Mutating a nanobody against a Bacteroidota methyltransferase

The target is demethylmenaquinone methyltransferase from Bacteroidota, possibly a single domain of it.

Target sequence: METKHEHPEDKRRSLYRMFTRVPSSYDLMNRLLTLGLDERWRKKAAKKCLAAGPSRVMDLCTGTGDMVMHLSRLSKNGKRELHALDFSPPMLNLARKKVAKKALIPIRFTEGDAASMPYETGYFDAITVGFAFRNLTYRNPHTPDHLSEILRIIRKDGRLVIVETAQPDNRLLKFLFRLYMKVFVARLGGWISGHRAAYRYLAYSAIHYYTPAEIKELLLQSGFSRVETYPLMGGIAAIYVAVK

Starting nanobody, numbered sequentially along the chain: QVQLVESGGGLVQPGGSLRLSCAASGFFFGIYSMNWVRQPPGKGLEWVSDIKLYDGSTTYADSVEGRFTIIRDNDKKMVYLQMTSLKTEDTAVYYCARGNMRNPRSRDPDYLSYEGQGTQVTVSS

Predicted complex (target, then binder):
Amino acid sequence: METKHEHPEDKRRSLYRMFTRVPSSYDLMNRLLTLGLDERWRKKAAKKCLAAGPSRVMDLCTGTGDMVMHLSRLSKNGKRELHALDFSPPMLNLARKKVAKKALIPIRFTEGDAASMPYETGYFDAITVGFAFRNLTYRNPHTPDHLSEILRIIRKDGRLVIVETAQPDNRLLKFLFRLYMKVFVARLGGWISGHRAAYRYLAYSAIHYYTPAEIKELLLQSGFSRVETYPLMGGIAAIYVAVK
Amino acid sequence: QVQLVESGGGLVQPGGSLRLSCAASGFFFGIYSMNWVRQPPGKGLEWVSDIKLYDGSTTYADSVEGRFTIIRDNDKKMVYLQMTSLKTEDTAVYYCARGNMRNPRSRDPDYLSYEGQGTQVTVSS
Repeated sequence: METKHEHPEDKRRSLYRMFTRVPSSYDLMNRLLTLGLDERWRKKAAKKCLAAGPSRVMDLCTGTGDMVMHLSRLSKNGKRELHALDFSPPMLNLARKKVAKKALIPIRFTEGDAASMPYETGYFDAITVGFAFRNLTYRNPHTPDHLSEILRIIRKDGRLVIVETAQPDNRLLKFLFRLYMKVFVARLGGWISGHRAAYRYLAYSAIHYYTPAEIKELLLQSGFSRVETYPLMGGIAAIYVAVK
Repeated sequence: QVQLVESGGGLVQPGGSLRLSCAASGFFFGIYSMNWVRQPPGKGLEWVSDIKLYDGSTTYADSVEGRFTIIRDNDKKMVYLQMTSLKTEDTAVYYCARGNMRNPRSRDPDYLSYEGQGTQVTVSS
């Protein structure tokens, strides 16, 4: 026996348990861990999503709703239909509370599985994924189902806009990023929030996630017609814009 | 350049065992499901088995279930087909193929990606 294997359902259950146990301190910890850059990058991704004037927009794996709040705030005149989907009830509860205090236009929240989303083919003009794409794709046997469903619900010429961690090309920056994630984020995040496993997973997946070239190949092979990559902060993150 | 190189075929007697290998290169191996497909003499392609991306679940054609085992090694970028209790009707050229991300559940050999020459398995007395 050469390696341990994780069953597909075990991966899904592990992610579910992890994220249902990290509800109340999640936003604070993300701000501290990224020094606030995650919100700046989410806003940039939201602007790219909205640039073509989409009418129906969905934030996939919305978590506590940070991305969809940017979409709401940037949706002048109130004519845009906003949806947000996540599989975690505790995360959606936090997102609903956040929206109730701050959102300028209504957001329709749905509890659902990204592998079988309750939307008609071609329903959305655009979809965003903010720092959750690695959960859908990294060492996840359901990756083809996730991507097939995303492509199905986007209309022809519609856009998928992803912001996600990436691996920097600069070797010193790559080393410092990995050291920061390995030691500081995993230990401190677990200590403050009491959810060591969740932050250990987040650090590990970010360190070992696919390169931008691998993500581009994944998206193109899934059926998107073209993919543009926008590096952020020397490549420790990137925005991808994929067109159906 | 995408490559899939099949090897390990040969002549074997009925009831025998054989292990096929497929070496992958030039693409991001861990993001694809992998398949074995065979072509018996004078016949079309017949799907044999798949293994989901990154050590996922396996499925088998009814004709080989219980006798064949598909295995993948992501570190070495290898796919194997361990064949046991071989029968004369298992005689075929065996191909390794990448799964189609656009049709992830399709077992239709026409929707798979082939790059190699295949490896001949002959089961004969």

None of these binders has been made or tested, so every structure and binding effect here is a prediction.

1. What does F28->M do to the starting nanobody? Result: Predicted binding is essentially unchanged. F28 rests against the target's helical residues A213, E214 and E217, and methionine keeps both glutamates while trading A213 for Y210. The binder shifts, and its Y32 loses a hydrogen bond to target E217. A long, flexible hydrophobic side chain seems able to stand in for the ring, but the starting sequence remains the working design.

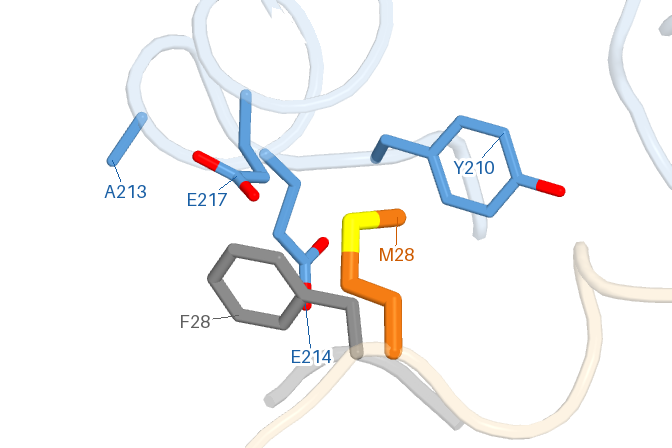
F28->M, with the old side chain in gray, the new one in orange, and target residues Y210, A213, E214 and E217 in blue. In every panel, a dashed line is a polar contact in that particular model; the description keeps to bonds found in a majority of the models.

2. What happens when Y54->F removes a hydroxyl from the binder? Result: Predicted binding is improved. Tyrosine touches the target's loop residue R139, while phenylalanine also reaches N140 and Y210. As the binder shifts, its F28 moves from target A213 to Y210, its P104 leaves target P144, and its R105 loses a salt bridge to target D145. The less polar ring may settle against the loops well enough to outweigh those losses. F54 joins the working design.

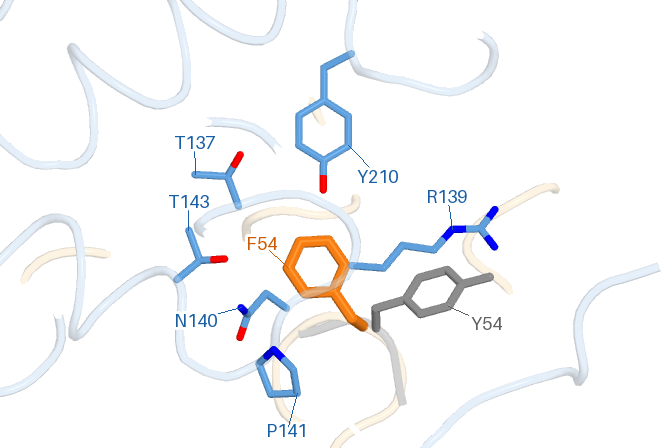
Y54->F beside target residues R139, N140, P141 and Y210.

3. How does the working design respond to M101->V? Result: The mutation is predicted to be severely damaging. M101 at this stage contacts target Q221, whereas the valine mutant cannot be placed reliably on the target. A short, branched side chain may lack the necessary reach, and M101 stays.

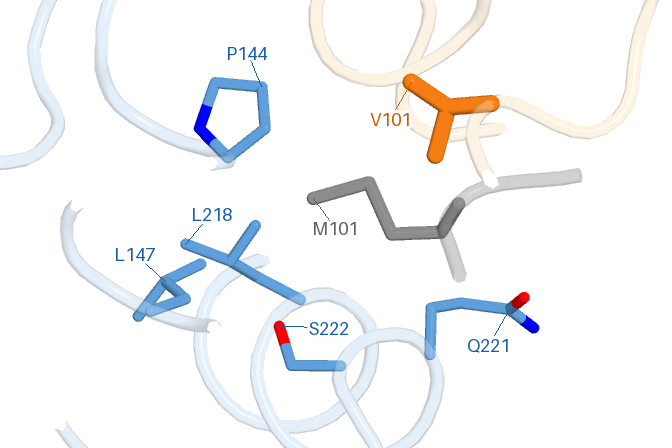
M101->V with target residues P144, L218, Q221 and S222.

4. What about a small polar residue, with F28->T? Result: The predicted effect is strongly negative. In the working design, F28 lies against target Y210, E214 and E217 and has a backbone hydrogen bond to E217. No dependable binding arrangement emerges with threonine, which probably covers too little of this surface. F28 is kept.

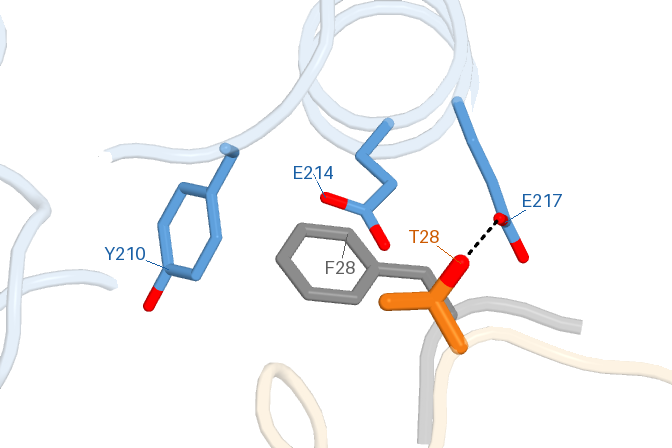
F28->T next to target residues Y210, E214 and E217.

5. How does F28->S compare with the working design? Result: Predicted binding is greatly reduced. The mutant's position on the target is uncertain, so there are no new contacts to examine. Serine has almost no nonpolar surface to replace the ring against target Y210 and the two glutamates, a likely reason for the loss. The mutation is dropped.

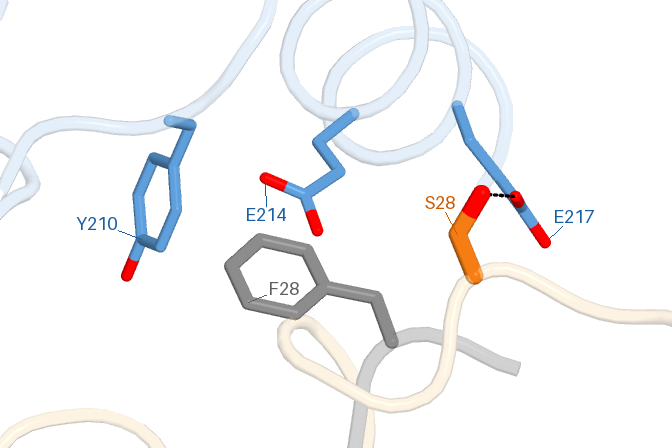
F28->S and target residues Y210, E214 and E217.

6. What comes of introducing a positive charge with F54->R? Result: This is predicted to be highly damaging. F54 sits against target R139, N140 and Y210, while the arginine mutant yields no trustworthy complex. Losing the ring and bringing a like charge near R139 could both contribute. The working design keeps F54.

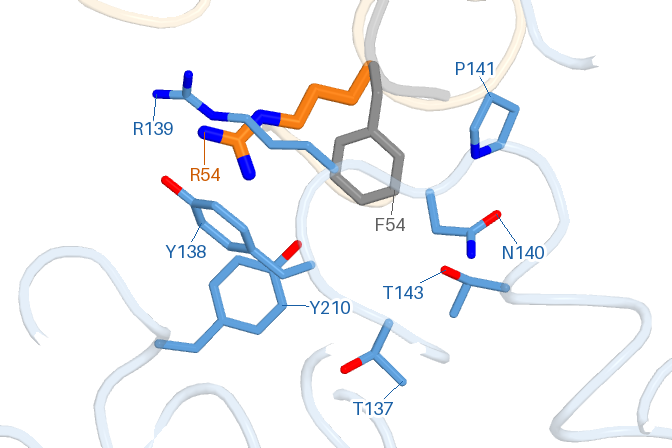
F54->R, laid onto the earlier design's pose, with target residues R139, N140 and Y210.

7. Does F28->P change the picture? Result: The predicted effect is large and negative. With proline, the binder has no well-defined placement. Proline gives up the aromatic surface that meets target Y210, E214 and E217. It also restricts the backbone and lacks an amide hydrogen, which might disturb the hydrogen bond to E217. F28 remains.

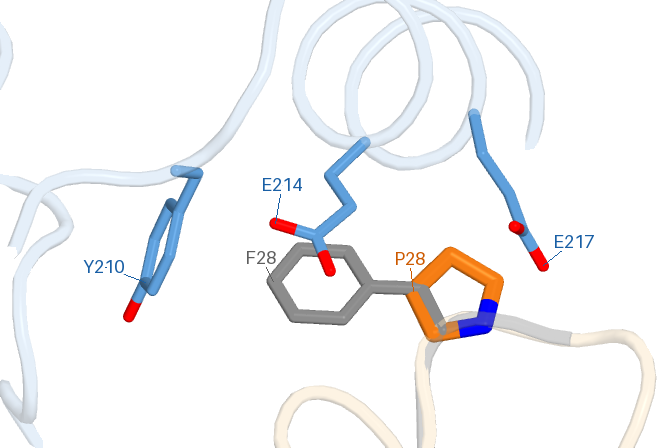
F28->P, overlaid on the earlier design's pose, near target residues Y210, E214 and E217.

8. What if one hydrophobic residue replaces another, as in F54->I? Result: Predicted binding is sharply reduced. The ring's contacts with target R139, N140 and Y210 give way to an uncertain arrangement. Taken with the tyrosine and arginine versions, this suggests that a flat aromatic shape matters here and that hydrophobicity alone is insufficient. F54 is retained.

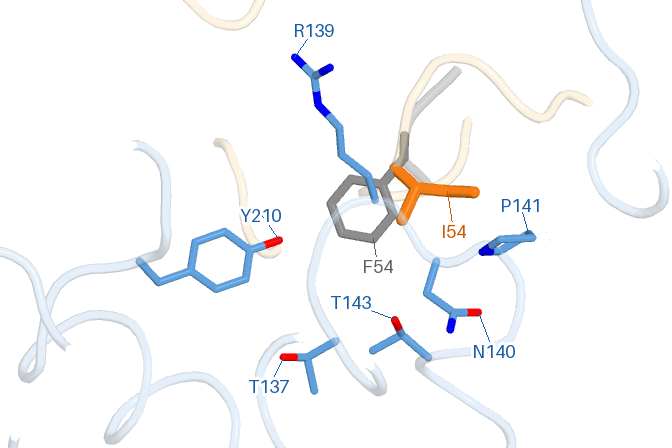
F54->I among target residues R139, N140, P141 and Y210.

9. How does an amide fare in M101->N? Result: The mutation is predicted to be damaging. Methionine reaches target Q221, but the asparagine mutant has no reliable fit. Asparagine, like valine, is shorter than methionine, so lost reach is again plausible, although the contacts do not explain why valine costs more. The working design is unchanged.

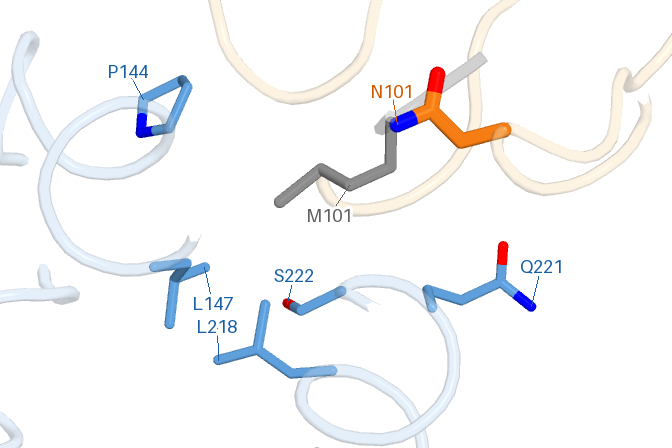
M101->N near target residues P144, L218, Q221 and S222.

10. What is the effect of F28->V? Result: Predicted binding is reduced. Valine gives no convincing placement and is probably too small to span target Y210, E214 and E217 as the ring does. The loss is milder than with threonine, serine or proline, perhaps because valine is nonpolar and keeps an ordinary backbone. F28 stays in place.

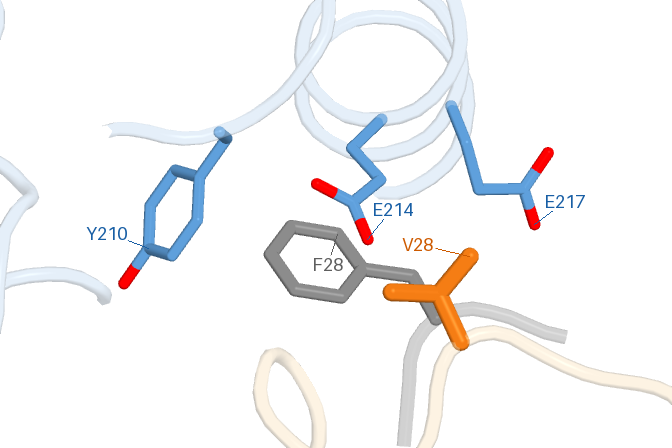
F28->V alongside target residues Y210, E214 and E217.

11. What does a larger, aromatic side chain do in I31->Y? Result: The predicted effect is strongly negative. The binder's I31 nestles against E217 and L218 on a target helix, and with tyrosine the complex becomes uncertain. The ring may be too bulky for that spot, though one mutant cannot separate size from the added hydroxyl. I31 is kept.

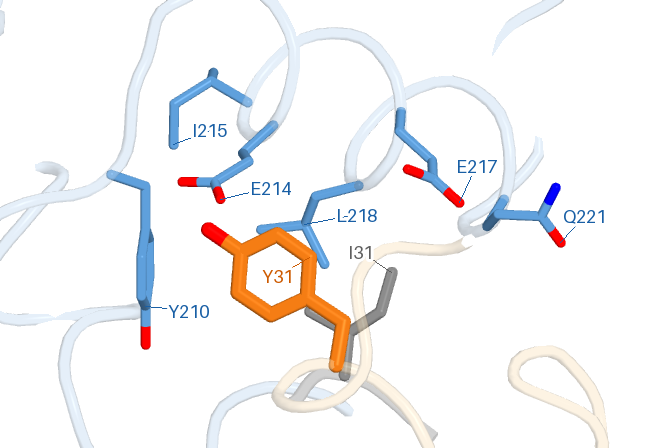
I31->Y with target residues Y210, E214, E217 and L218.

12. What does a larger, aromatic side chain do in L53->F? Result: Predicted binding is greatly improved. Leucine touches target P144, whereas phenylalanine meets Y210 and L218, and the binder repositions. Its I31 gains target Y210 and E214, while its F54 lets go of target R139. Binder F28 regains target A213 but loses Y210 and the backbone hydrogen bond to E217. The gain plausibly comes from seating a ring against an aromatic and an aliphatic side chain, helped by the wider packing of I31. F53 enters the working design alongside F54.

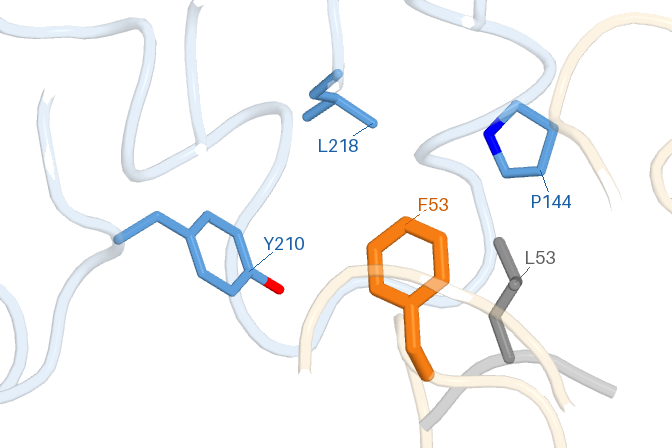
L53->F beside target residues P144, Y210 and L218.

13. What follows when G30->R adds a side chain where there was none? Result: The mutation is predicted to be advantageous. Glycine only grazes target Y210. Arginine lies along Y210 and E214, forms a salt bridge with E214, and hydrogen bonds to the target backbone at H208 and Y209. Binder M101 also picks up target L218. Arginine seems well suited here because its long stem can pack while its charged tip pairs with an acid and backbone carbonyls. R30 is carried forward.

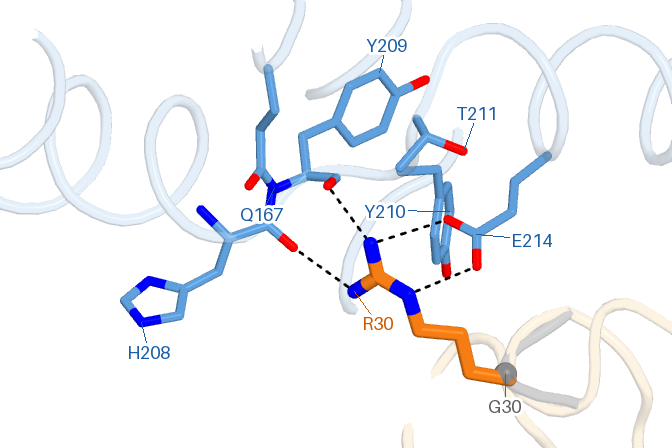
G30->R with target residues H208, Y209, Y210 and E214.

14. Where does M101->I leave the working design? Result: The mutation is predicted to be tolerated, with no clear gain. M101 now contacts target T143, P144, L218 and Q221. Isoleucine keeps P144 and Q221, loses the other two and adds S222, while binder R105 loses its hydrogen bond to the backbone of target P141. Isoleucine may supply enough nonpolar bulk despite its branching, but valine and asparagine were tried in an earlier design, so the comparison is imperfect. M101 stays.

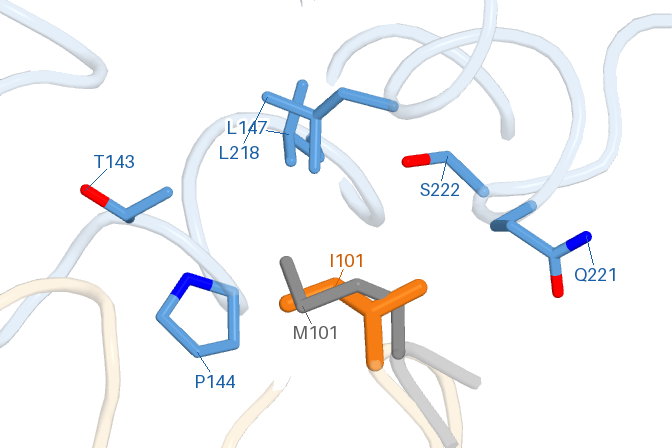
M101->I among target residues T143, P144, L218, Q221 and S222.

The best design overall is G30->R + L53->F + Y54->F. Its predicted binding is greatly improved over the start, and its interface is modelled with confidence.

Final sequence: QVQLVESGGGLVQPGGSLRLSCAASGFFFRIYSMNWVRQPPGKGLEWVSDIKFFDGSTTYADSVEGRFTIIRDNDKKMVYLQMTSLKTEDTAVYYCARGNMRNPRSRDPDYLSYEGQGTQVTVSS

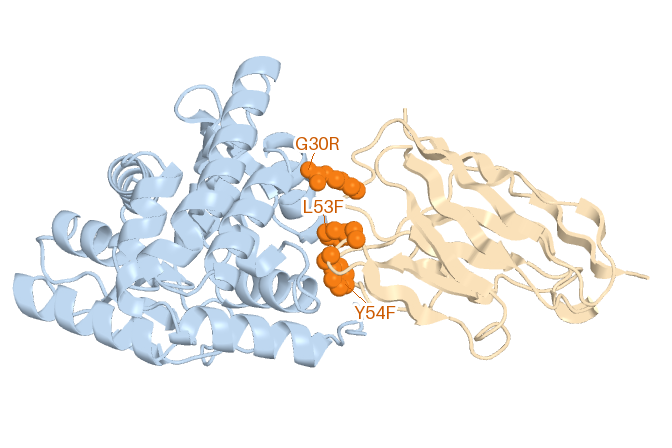
The whole final complex, with the target in pale blue, the binder in pale orange, and the side chains that differ from the start as orange spheres.

What does this target want from a binder? The predictions favor hydrophobic coverage of target Y210 and the neighboring helix from A213 to S222. Binder position 28 needs a large nonpolar side chain, either phenylalanine or, in the starting design, methionine. I31 and F53 both meet target Y210 and L218, and phenylalanine is much preferred to leucine at 53. Position 54 also favors phenylalanine, which ends up against target P141, T143 and P144, with backbone hydrogen bonds to R139 and N140. At binder position 101, methionine or isoleucine spans target P144 and Q221.

The favored polar addition is arginine at binder position 30, which engages target E214 and the backbone of H208 and Y209. The final model also pairs binder Y32 with target E217 and binder R105 with target D145, though no mutant tests those positions directly. The predictions argue against small residues or proline at 28, tyrosine at 31, arginine or isoleucine at 54, and valine or asparagine at 101.